# Side-chain recognition between an antibody Fv and a phage tail assembly protein

The target was a phage tail assembly protein from Parasutterella, possibly a single domain of it: MKYEFFKPYKFEDKEYSEIELDLDGLRGSDIESAMIQVEDLTKMGQRIPTAASWKFLAARASKLPVEFFTNLPARDWLKLSGIVSPFFDS

The starting Fv, with its heavy (HC) and light (LC) chains each numbered sequentially, was: VH: QVQLVESGGGVVQPGRSLRLSCAASGFTISKYAMHWVRQAPGKGLEWVAVMLARFGLTDYVDSVKGRFTISRDNSKNTLYLQMNRLRAEDTAVYYCARAEPDSPFPDEDLPVYAIGVWGQGTTVTVSS VL: DIQMTQSPSSLSASVGDRVTITCRASQGIDFYLGWYQQKPGKAPKRLIYAAIFLQSGVPSRFSGSGSGTEFTLTISSVQPEDFVTYYCLQDYYYPLTFGGGTKVEIK

Structure prediction before any mutation:
């Protein structure tokens, strides 16, 4: 899908008005990898995913670095977190 | 009208058990992450446990693992906290809480954020 | 576990003062921070969600700022009903953890 920013977003000297998220192309291994990036593997007994995992999954779906999503303006952060987070709270 | 009502608190001796209930109304309990939070007398807030919406996955603060069990009965729209082997340090007001979506965007509820709706609490006192 | 350091633990203010309360996270938590108000004998009430967004029905004198590790709750002009206790909560990673609280007292 395409996501359009509220205002052009500058990241690493490039300006973005939109990005492409390939959410339909995600595999179970992508979801697992995103969860691992948030949680310490040594503590994975009954540890559960959090919505915070969304930025690692978004990075995989867009082929952008996770810092792209960490540094979003708050309104875009909120919107993008809402689009991606349902993959973890199913 | 969204409402959470806790019950089942009381005075018990160390080593005994209690089961707390949280009756939910105005929403379907299995559609939201549900939490228990406690507050010892004169102290701050401490998160105790969560049960996630869809698959009912759970997690606990380390001090209660193996002793407390969060559960729900969807037919009664009720959340439970089974508290076994109670200790004096478990003395607190126990709150049931629900995730509450909100959004600055018109006509949108964004992803579930942690605790936003609280019950009135039920008091548990563990003393000899 | 993520430690939330809330400061100050208490403060004194007069009606109309600007009040600032700070929480610091032991690691980055993005915007996964809420601010709560608790009146004596009552359940907490959420004021701010996602670090910066005002909960519906909360007066606009409350605002939140920050992301990552440093977060601030500001009351632009303290009212008589605001002399109560405030907590931050991180919901980035389980276990969820509250700050130690800030009691705002009338001078």
């Amino acid at each position: 899908m395409k996501y359009e920013f509220f205002k052009p977003y500058k990241f690493e000297d490039k300006e973005y008005s939109e990005i492409e998220l390939d959410l339909d192309g995600l595999r179970g291994s992508d979801i697992e990898s995103a969860m691992i990036q948030v949680e310490d593997l040594t503590k994975m007994g009954q540890r559960i995913p959090t919505a915070a995992s969304w930025k690692f999954l978004a990075a995989r779906a867009s082929k952008l670095p996770v810092e792209f999503f960490t540094n979003l303006p708050a309104r875009d952060w909120l919107k993008l977190s809402g689009i991606v987070s349902p993959f973890f709270d199913s | 009208q969204v409402q959470l009502v806790e019950s089942g608190g009381g005075v018990v001796q160390p080593g005994r058990s209690l089961r707390l209930s949280c009756a939910a109304s105005g929403f379907t309990i299995s559609k939201y992450a549900m939490h228990w939070v406690r507050q010892a007398p004169g102290k701050g807030l401490e998160w105790v446990a969560v049960m996630l919406a869809r698959f009912g996955l759970t997690d606990y603060v380390d001090s209660v693992k193996g002793r407390f069990t969060i559960s729900r009965d969807n037919s009664k729209n009720t959340l439970y906290l089974q508290m076994n082997r109670l200790r004096a340090e478990d003395t607190a007001v126990y709150y049931c809480a629900r995730a509450e979506p909100d959004s600055p965007f018109p006509d949108e509820d964004l992803p579930v954020y942690a605790i936003g709706v609280w019950g009135q609490g039920t008091t548990v006192t563990v003393s000899s | 576990d993520i430690q939330m350091t809330q400061s100050p633990s208490s403060l004194s203010a007069s009606v109309g003062d600007r009040v600032t309360i700070t929480c610091r996270a032991s690691q980055g938590i993005d915007f996964y921070l809420g601010w709560y108000q608790q009146k004596p004998g009552k359940a907490p009430k959420r004021l701010i969600y996602a670090a910066i967004f005002l909960q519906s029905g909360v007066p606009s004198r409350f605002s939140g700022s920050g992301s990552g590790t440093e977060f601030t709750l500001t009351i632009s002009s303290v009212q008589p009903e605001d002399f109560v206790t405030y907590y931050c909560l991180q919901d980035y990673y389980y276990p969820l953890t509250f700050g130690g609280g800030t009691k705002v007292e009338i001078k």

Binding was never measured; all structures and outcomes described here were computational predictions.

## Trial 1

The mutations were HC R54->I/HC F55->Y/HC D59->E/LC Y94->E. HC R54 had rested against target D89, while HC F55 had no stable partner. HC D59 had formed a salt bridge with target R47, and LC Y94 had lain against target I48 and T50.

The predicted effect was unfavorable for binding, and the starting design remained the current lead. The variant could not be placed reliably. Putting a carboxylate beside nonpolar target I48 was one plausible cost.

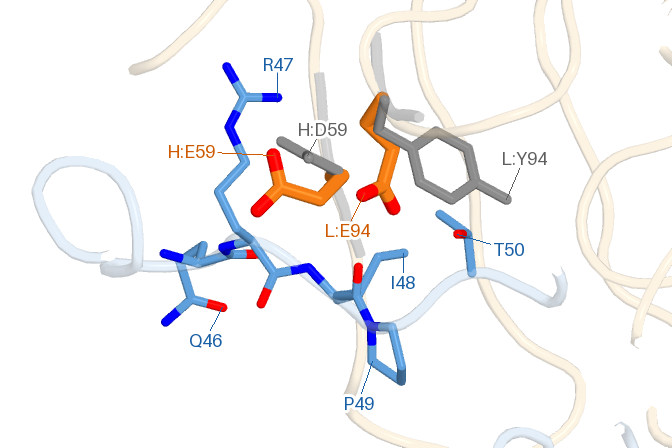
LC Y94->E/HC D59->E overlaid on the earlier pose near target R47, I48 and T50, with old side chains gray, new ones orange and target residues blue. Only one of the repeated predictions is pictured each time, with dashes for its possible hydrogen bonds; the description keeps to bonds found in a majority of the models.

## Trial 2

In HC L57->M/LC F31->L/LC Y93->I, the old leucine had touched target I48, the phenylalanine had met target A74 and W77, and the tyrosine had grazed target V38 and T50.

In this variant, the modelled interaction was strengthened, and it became the current lead. HC M57 and LC I93 kept their predecessors' contacts, while LC L31 retained only target W77. Elsewhere, HC D107 gained a salt bridge with target K79. The interface may have resettled, but no single mutation could be credited.

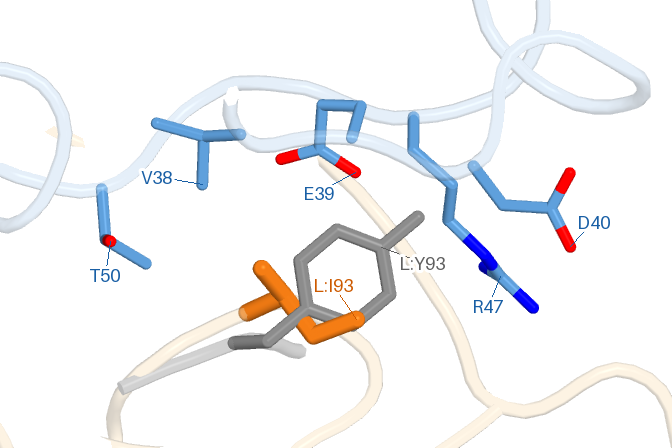
LC Y93->I near target V38 and T50.

## Trial 3

HC P111->E replaced a CDR-H3 proline that had leaned on target L78.

The bottom line was much poorer predicted binding, and the mutation was dropped. No dependable complex emerged. Proline restricts the backbone and offers a nonpolar ring, so glutamate may have both loosened the loop and brought charge to a hydrophobic patch.

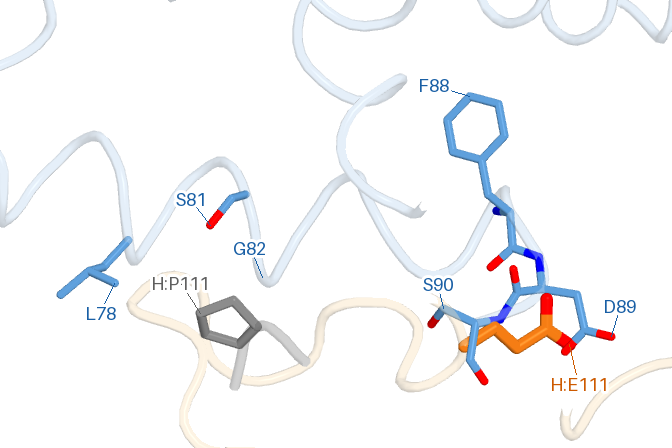
HC P111->E overlaid on the earlier pose near target L78, S81 and G82.

## Trial 4

This trial combined HC R54->I/HC F105->M/HC P111->N. The arginine had hydrogen-bonded to the backbone of target P86 and contacted target D89. Both rings had touched target L78, with HC F105 also reaching target R75.

Our calculations indicated that the set strongly disfavored complex formation, and it was discarded. The new contacts were uncertain. Losing HC P111 again was a possible cause, although the other mutations also removed a hydrogen-bond donor and an aromatic surface.

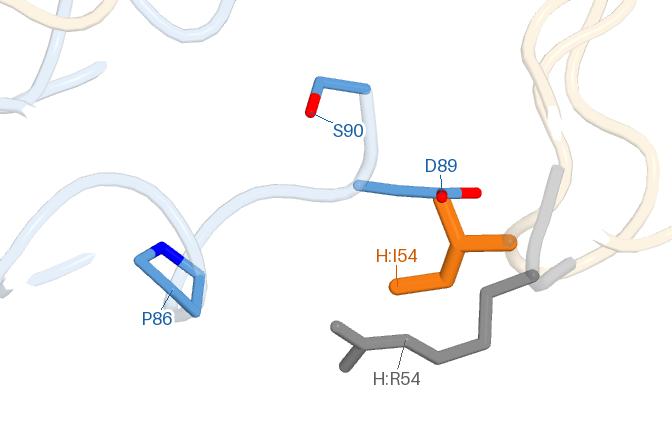
HC R54->I overlaid on the earlier pose near target P86, D89 and S90.

## Trial 5

LC F53->A shortened a CDR-L2 side chain that had rested on target L78.

Carrying this mutation, the binder was predicted to bind worse than the current lead, which was retained. Its placement was unresolved, but a methyl group probably could not cover the target leucine as the ring had.

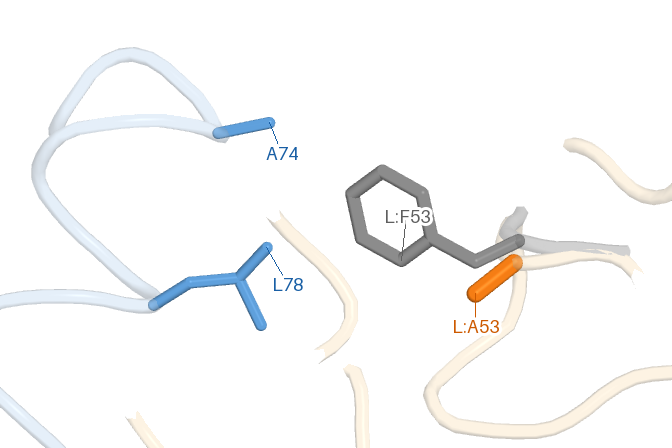
LC F53->A overlaid on the earlier pose near target A74 and L78.

## Trial 6

HC R54->Y/HC D59->Q/LC D30->Y exchanged charged residues for neutral ones. HC R54 had engaged target P86 and D89, while HC D59 and LC D30 had paired with target R47 and K55, respectively.

The computed effect was highly unfavorable for binding, and the set was not kept. No trustworthy arrangement was found. Neither glutamine nor tyrosine can form a salt bridge here, which suggested lost charge complementarity.

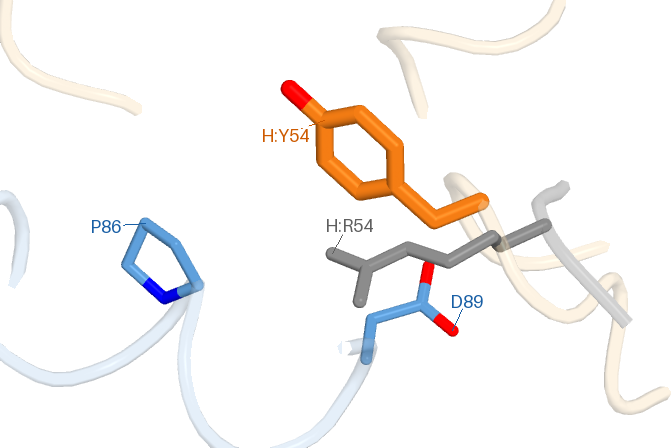
HC R54->Y near target P86 and D89.

## Trial 7

HC L52->D/LC I93->E/LC Y94->R introduced charges. HC L52 had touched target I48, D89 and S90, LC I93 had brushed target V38 and T50, and LC Y94 had covered target I48 and T50.

In this variant, the predicted interaction was greatly weakened, and the current lead stood. Its geometry was undetermined. Charged groups are costly to strip of water, so they probably suited target I48 poorly; HC D52 might also have repelled target D89.

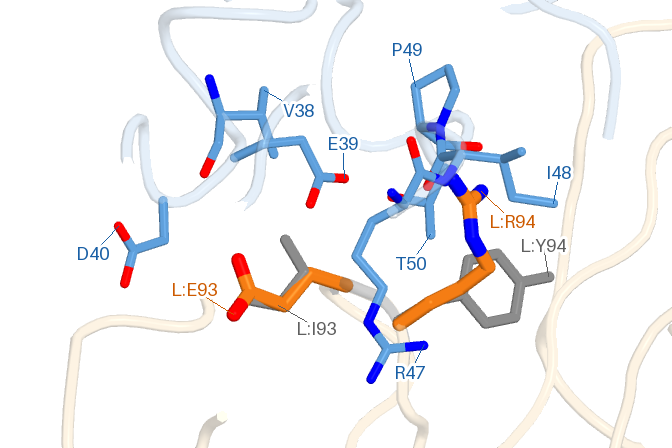
LC Y94->R/LC I93->E overlaid on the earlier pose near target V38, R47, I48 and T50.

## Trial 8

HC D59->L/HC D107->E/HC D109->Y replaced three aspartates. The first had paired with target R47, the second had paired with target R75 and K79, and the third had touched target G82.

The bottom line was far poorer computed binding, so none was carried forward. The model settled on no credible complex. As in trials 1 and 6, disturbing the salt bridge to target R47 may have contributed, although none of these trials isolated it.

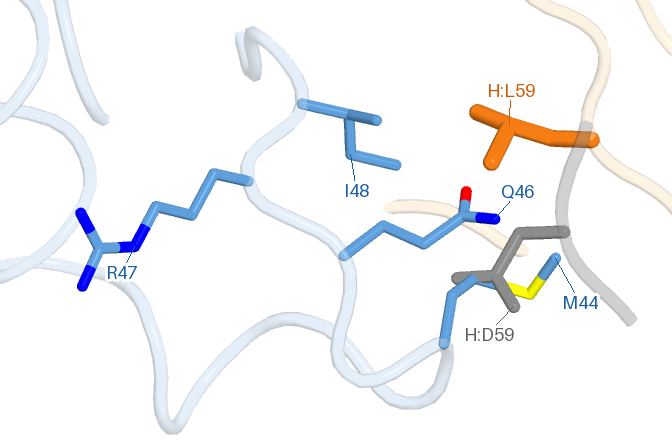
HC D59->L near target R47 and I48.

## Trial 9

The mutations were HC D109->E/LC Y92->E/LC I93->Y. HC D109 had met target G82, and LC I93 had skimmed target V38 and T50. LC Y92 had lain on target A52 and made a backbone hydrogen bond to target T50.

Our calculations indicated that the combination disfavored complex formation, and it was set aside. Contacts could not be assigned. Since tyrosine had occupied LC 93 at the start, losing the ring over target A52 seemed a plausible, though unproven, cause.

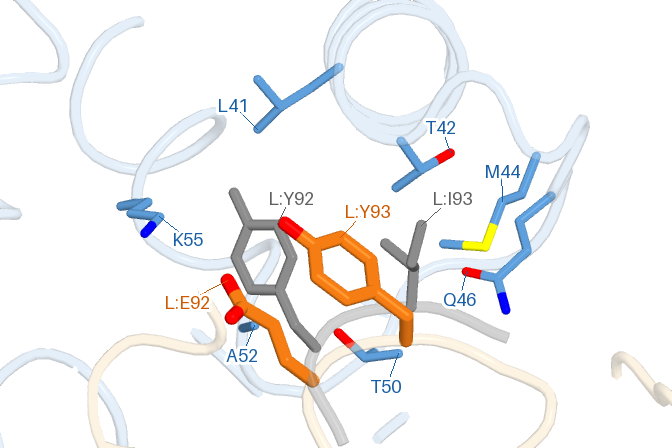
LC Y92->E/LC I93->Y near target T42, T50, A52 and K55.

## Trial 10

This trial made HC L52->I/HC F55->P/HC D107->G/LC Y94->L. HC L52 and LC Y94 had both contacted target I48, HC F55 had hydrogen-bonded through its backbone to target D89, and HC D107 had paired with target R75 and K79.

Carrying these mutations, the binder was expected to bind far worse than the current lead and was discarded. Its orientation was uncertain. Proline and glycine may have reshaped the loops, or the fit around target I48 may have suffered.

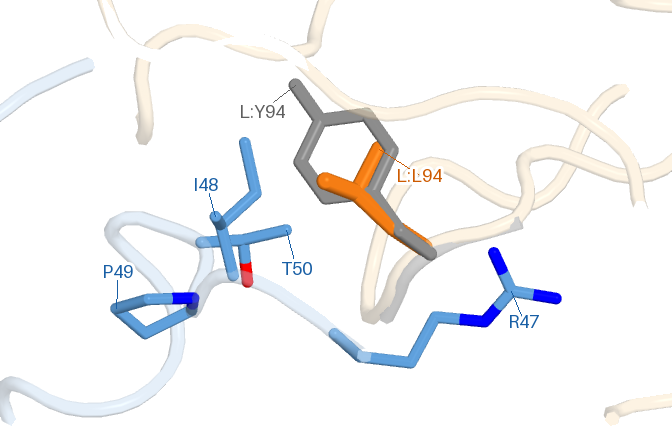
LC Y94->L overlaid on the earlier pose near target I48 and T50.

## Trial 11

In LC L31->D/LC Y92->H/LC I93->F, the old leucine had touched target W77, the tyrosine had engaged target T50 and A52, and the isoleucine had grazed target V38 and T50.

The predicted effect was strongly unfavorable for binding, leaving the current lead unchanged. No reliable structure resulted. Aspartate was probably a poor partner for the indole of target W77, and LC Y92 had again been lost.

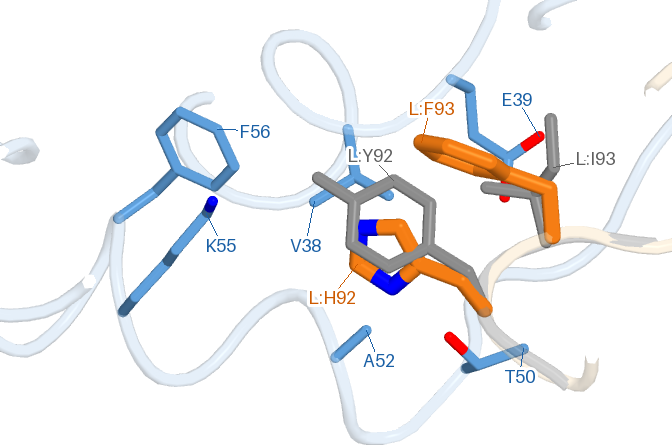
LC Y92->H/LC I93->F overlaid on the earlier pose near target V38, T50 and A52.

## Trial 12

HC D107->Y replaced the aspartate that had formed salt bridges with target R75 and K79.

In this variant, the modelled interaction was roughly preserved, and the current lead was kept. The tyrosine only brushed target K79. LC Q27 gained a hydrogen bond to the backbone of target T42, while HC R54 lost its bond to target P86 and touched target S90. Either the gains compensated or these salt bridges contributed little.

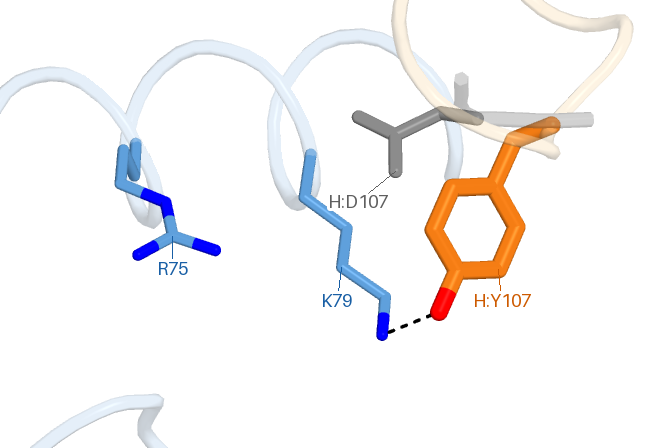
HC D107->Y near target R75 and K79.

## Trial 13

HC L110->R changed a CDR-H3 residue that had made only glancing contact with target G82.

The bottom line was improved predicted binding, and the variant became the current lead. The arginine found no lasting target partner. LC Q27 gained the hydrogen bond to target T42 and LC Y32 settled against target W54, while HC D107 and HC D109 lost packing with target K79 and G82. Direct contacts did not explain the gain, which may have reflected a loop adjustment.

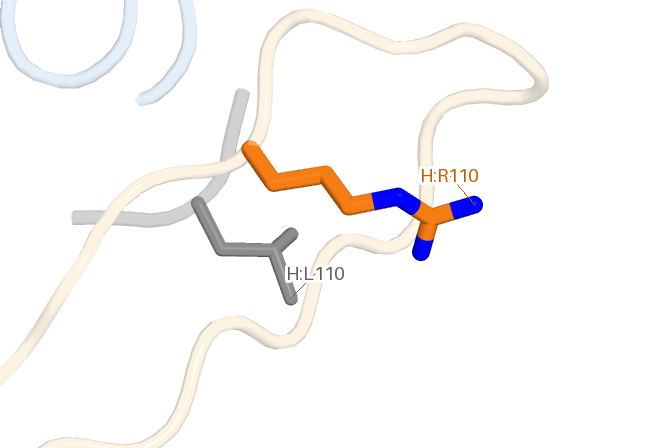
HC L110->R, with no target residue close enough to draw.

## Trial 14

The mutations were HC A99->L/LC L31->F/LC Y32->F/LC F53->W. HC A99 had lacked a stable target contact. LC L31 had touched target A74 and W77, and LC F53 target A74 and L78. LC Y32 had nestled among target A51, W54 and W77, hydrogen-bonding to the first two.

Our calculations indicated that the set favored complex formation, and it became the current lead. LC F32 kept the packing without the hydrogen bonds, LC W53 spanned target R75 and L78, and LC D30 gained contact with target W77. LC F31 kept the same partners, and HC L99 still had none. Broader aromatic coverage may have helped, but the contributions could not be separated.

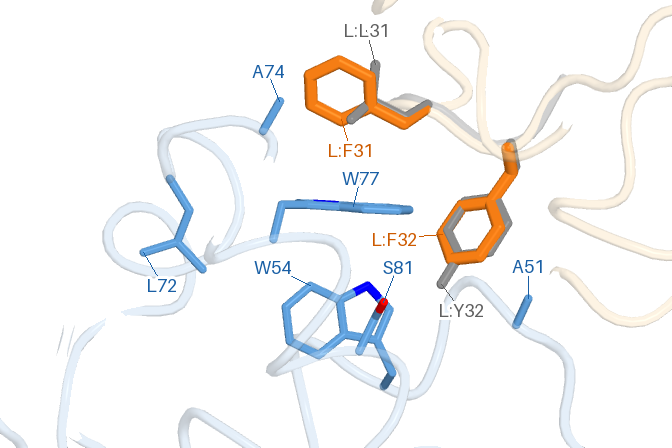
LC Y32->F/LC L31->F near target A51, W54, A74 and W77.

## Trial 15

This trial made HC R110->G/LC D30->E/LC F32->Y/LC W53->F. HC R110 had no regular partner, and LC D30 had engaged target K55 and W77. LC F32 had touched target A51, W54 and W77, and LC W53 target R75 and L78.

Carrying these mutations, the binder was predicted to bind far worse than the current lead and was dropped. LC E30 kept the salt bridge and LC Y32 regained its hydrogen bonds. However, LC E30 missed target W77, LC F53 missed target R75, and LC Y92 lost a hydrogen bond to target K55. These losses, or added flexibility from glycine, apparently outweighed the restored bonds.

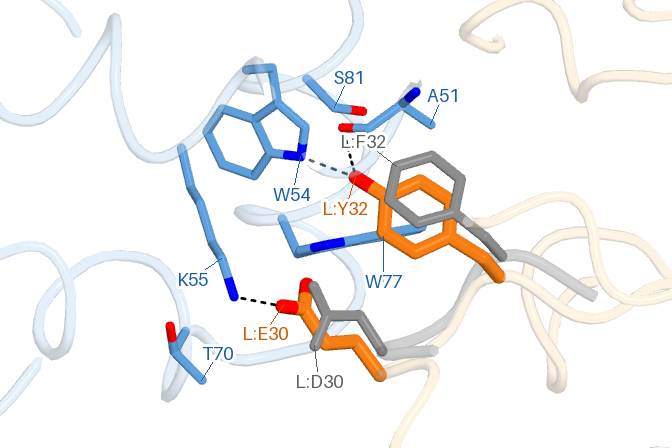
LC F32->Y/LC D30->E near target A51, W54, K55 and W77.

## Trial 16

LC F32->S put a small polar residue in place of the ring that had contacted target A51, W54 and W77.

The computed effect was favorable for binding, and the mutation was kept. Serine only grazed target A51 and W77, so its own contacts did not explain the result. Removing bulk may have let neighboring loops sit closer.

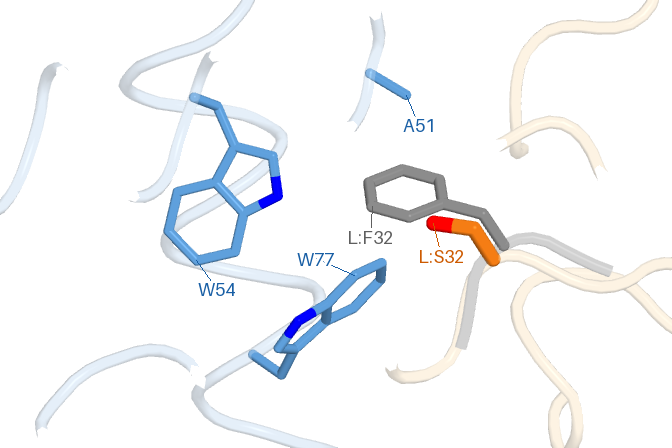
LC F32->S near target A51, W54 and W77.

## The resulting design and the target's preferences

The best design came from trial 16 and was predicted to bind far better than the start. It carried HC L57->M/HC A99->L/HC L110->R/LC Y32->S/LC F53->W/LC Y93->I, with LC F31 restored.

Its sequence was: VH: QVQLVESGGGVVQPGRSLRLSCAASGFTISKYAMHWVRQAPGKGLEWVAVMLARFGMTDYVDSVKGRFTISRDNSKNTLYLQMNRLRAEDTAVYYCARLEPDSPFPDEDRPVYAIGVWGQGTTVTVSS VL: DIQMTQSPSSLSASVGDRVTITCRASQGIDFSLGWYQQKPGKAPKRLIYAAIWLQSGVPSRFSGSGSGTEFTLTISSVQPEDFVTYYCLQDYIYPLTFGGGTKVEIK

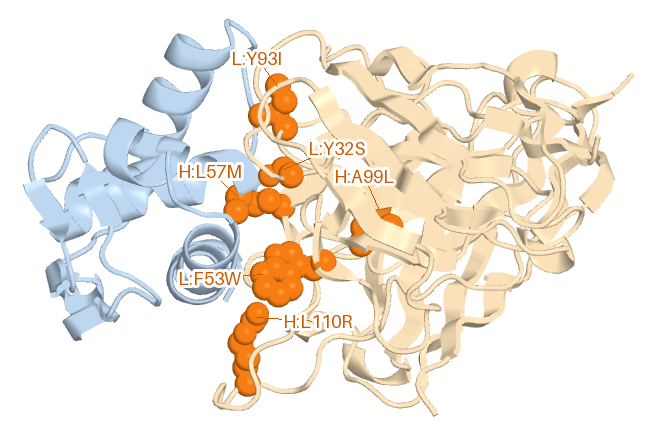
The final complex, with the target pale blue, the binder pale orange and side chains that differ from the start as orange spheres.

The predictions favored nonpolar cover over two target patches. HC L52, HC M57 and LC Y94 surrounded target loop residue I48. LC F31, LC I52, LC W53, HC P104 and HC F105 covered the helical target surface around A74, W77 and L78. LC Y92 added backbone hydrogen bonds along target T50 to A52, and LC I93 lay against target T42 and M44.

Favored designs also matched basic target residues with acids: HC D59 with target R47, LC D30 with target K55, and HC D107 and HC E108 with target K79, although HC D107 was replaceable by tyrosine.

Single mutations gave the clearest predicted preferences: proline at HC 111, arginine over leucine at HC 110, a large ring at LC 53, and serine over phenylalanine at LC 32. Combined mutations argued, less directly, against adding charge at HC 52 or LC 31, 92 and 94, and against giving up the aspartates facing target R47 and K55.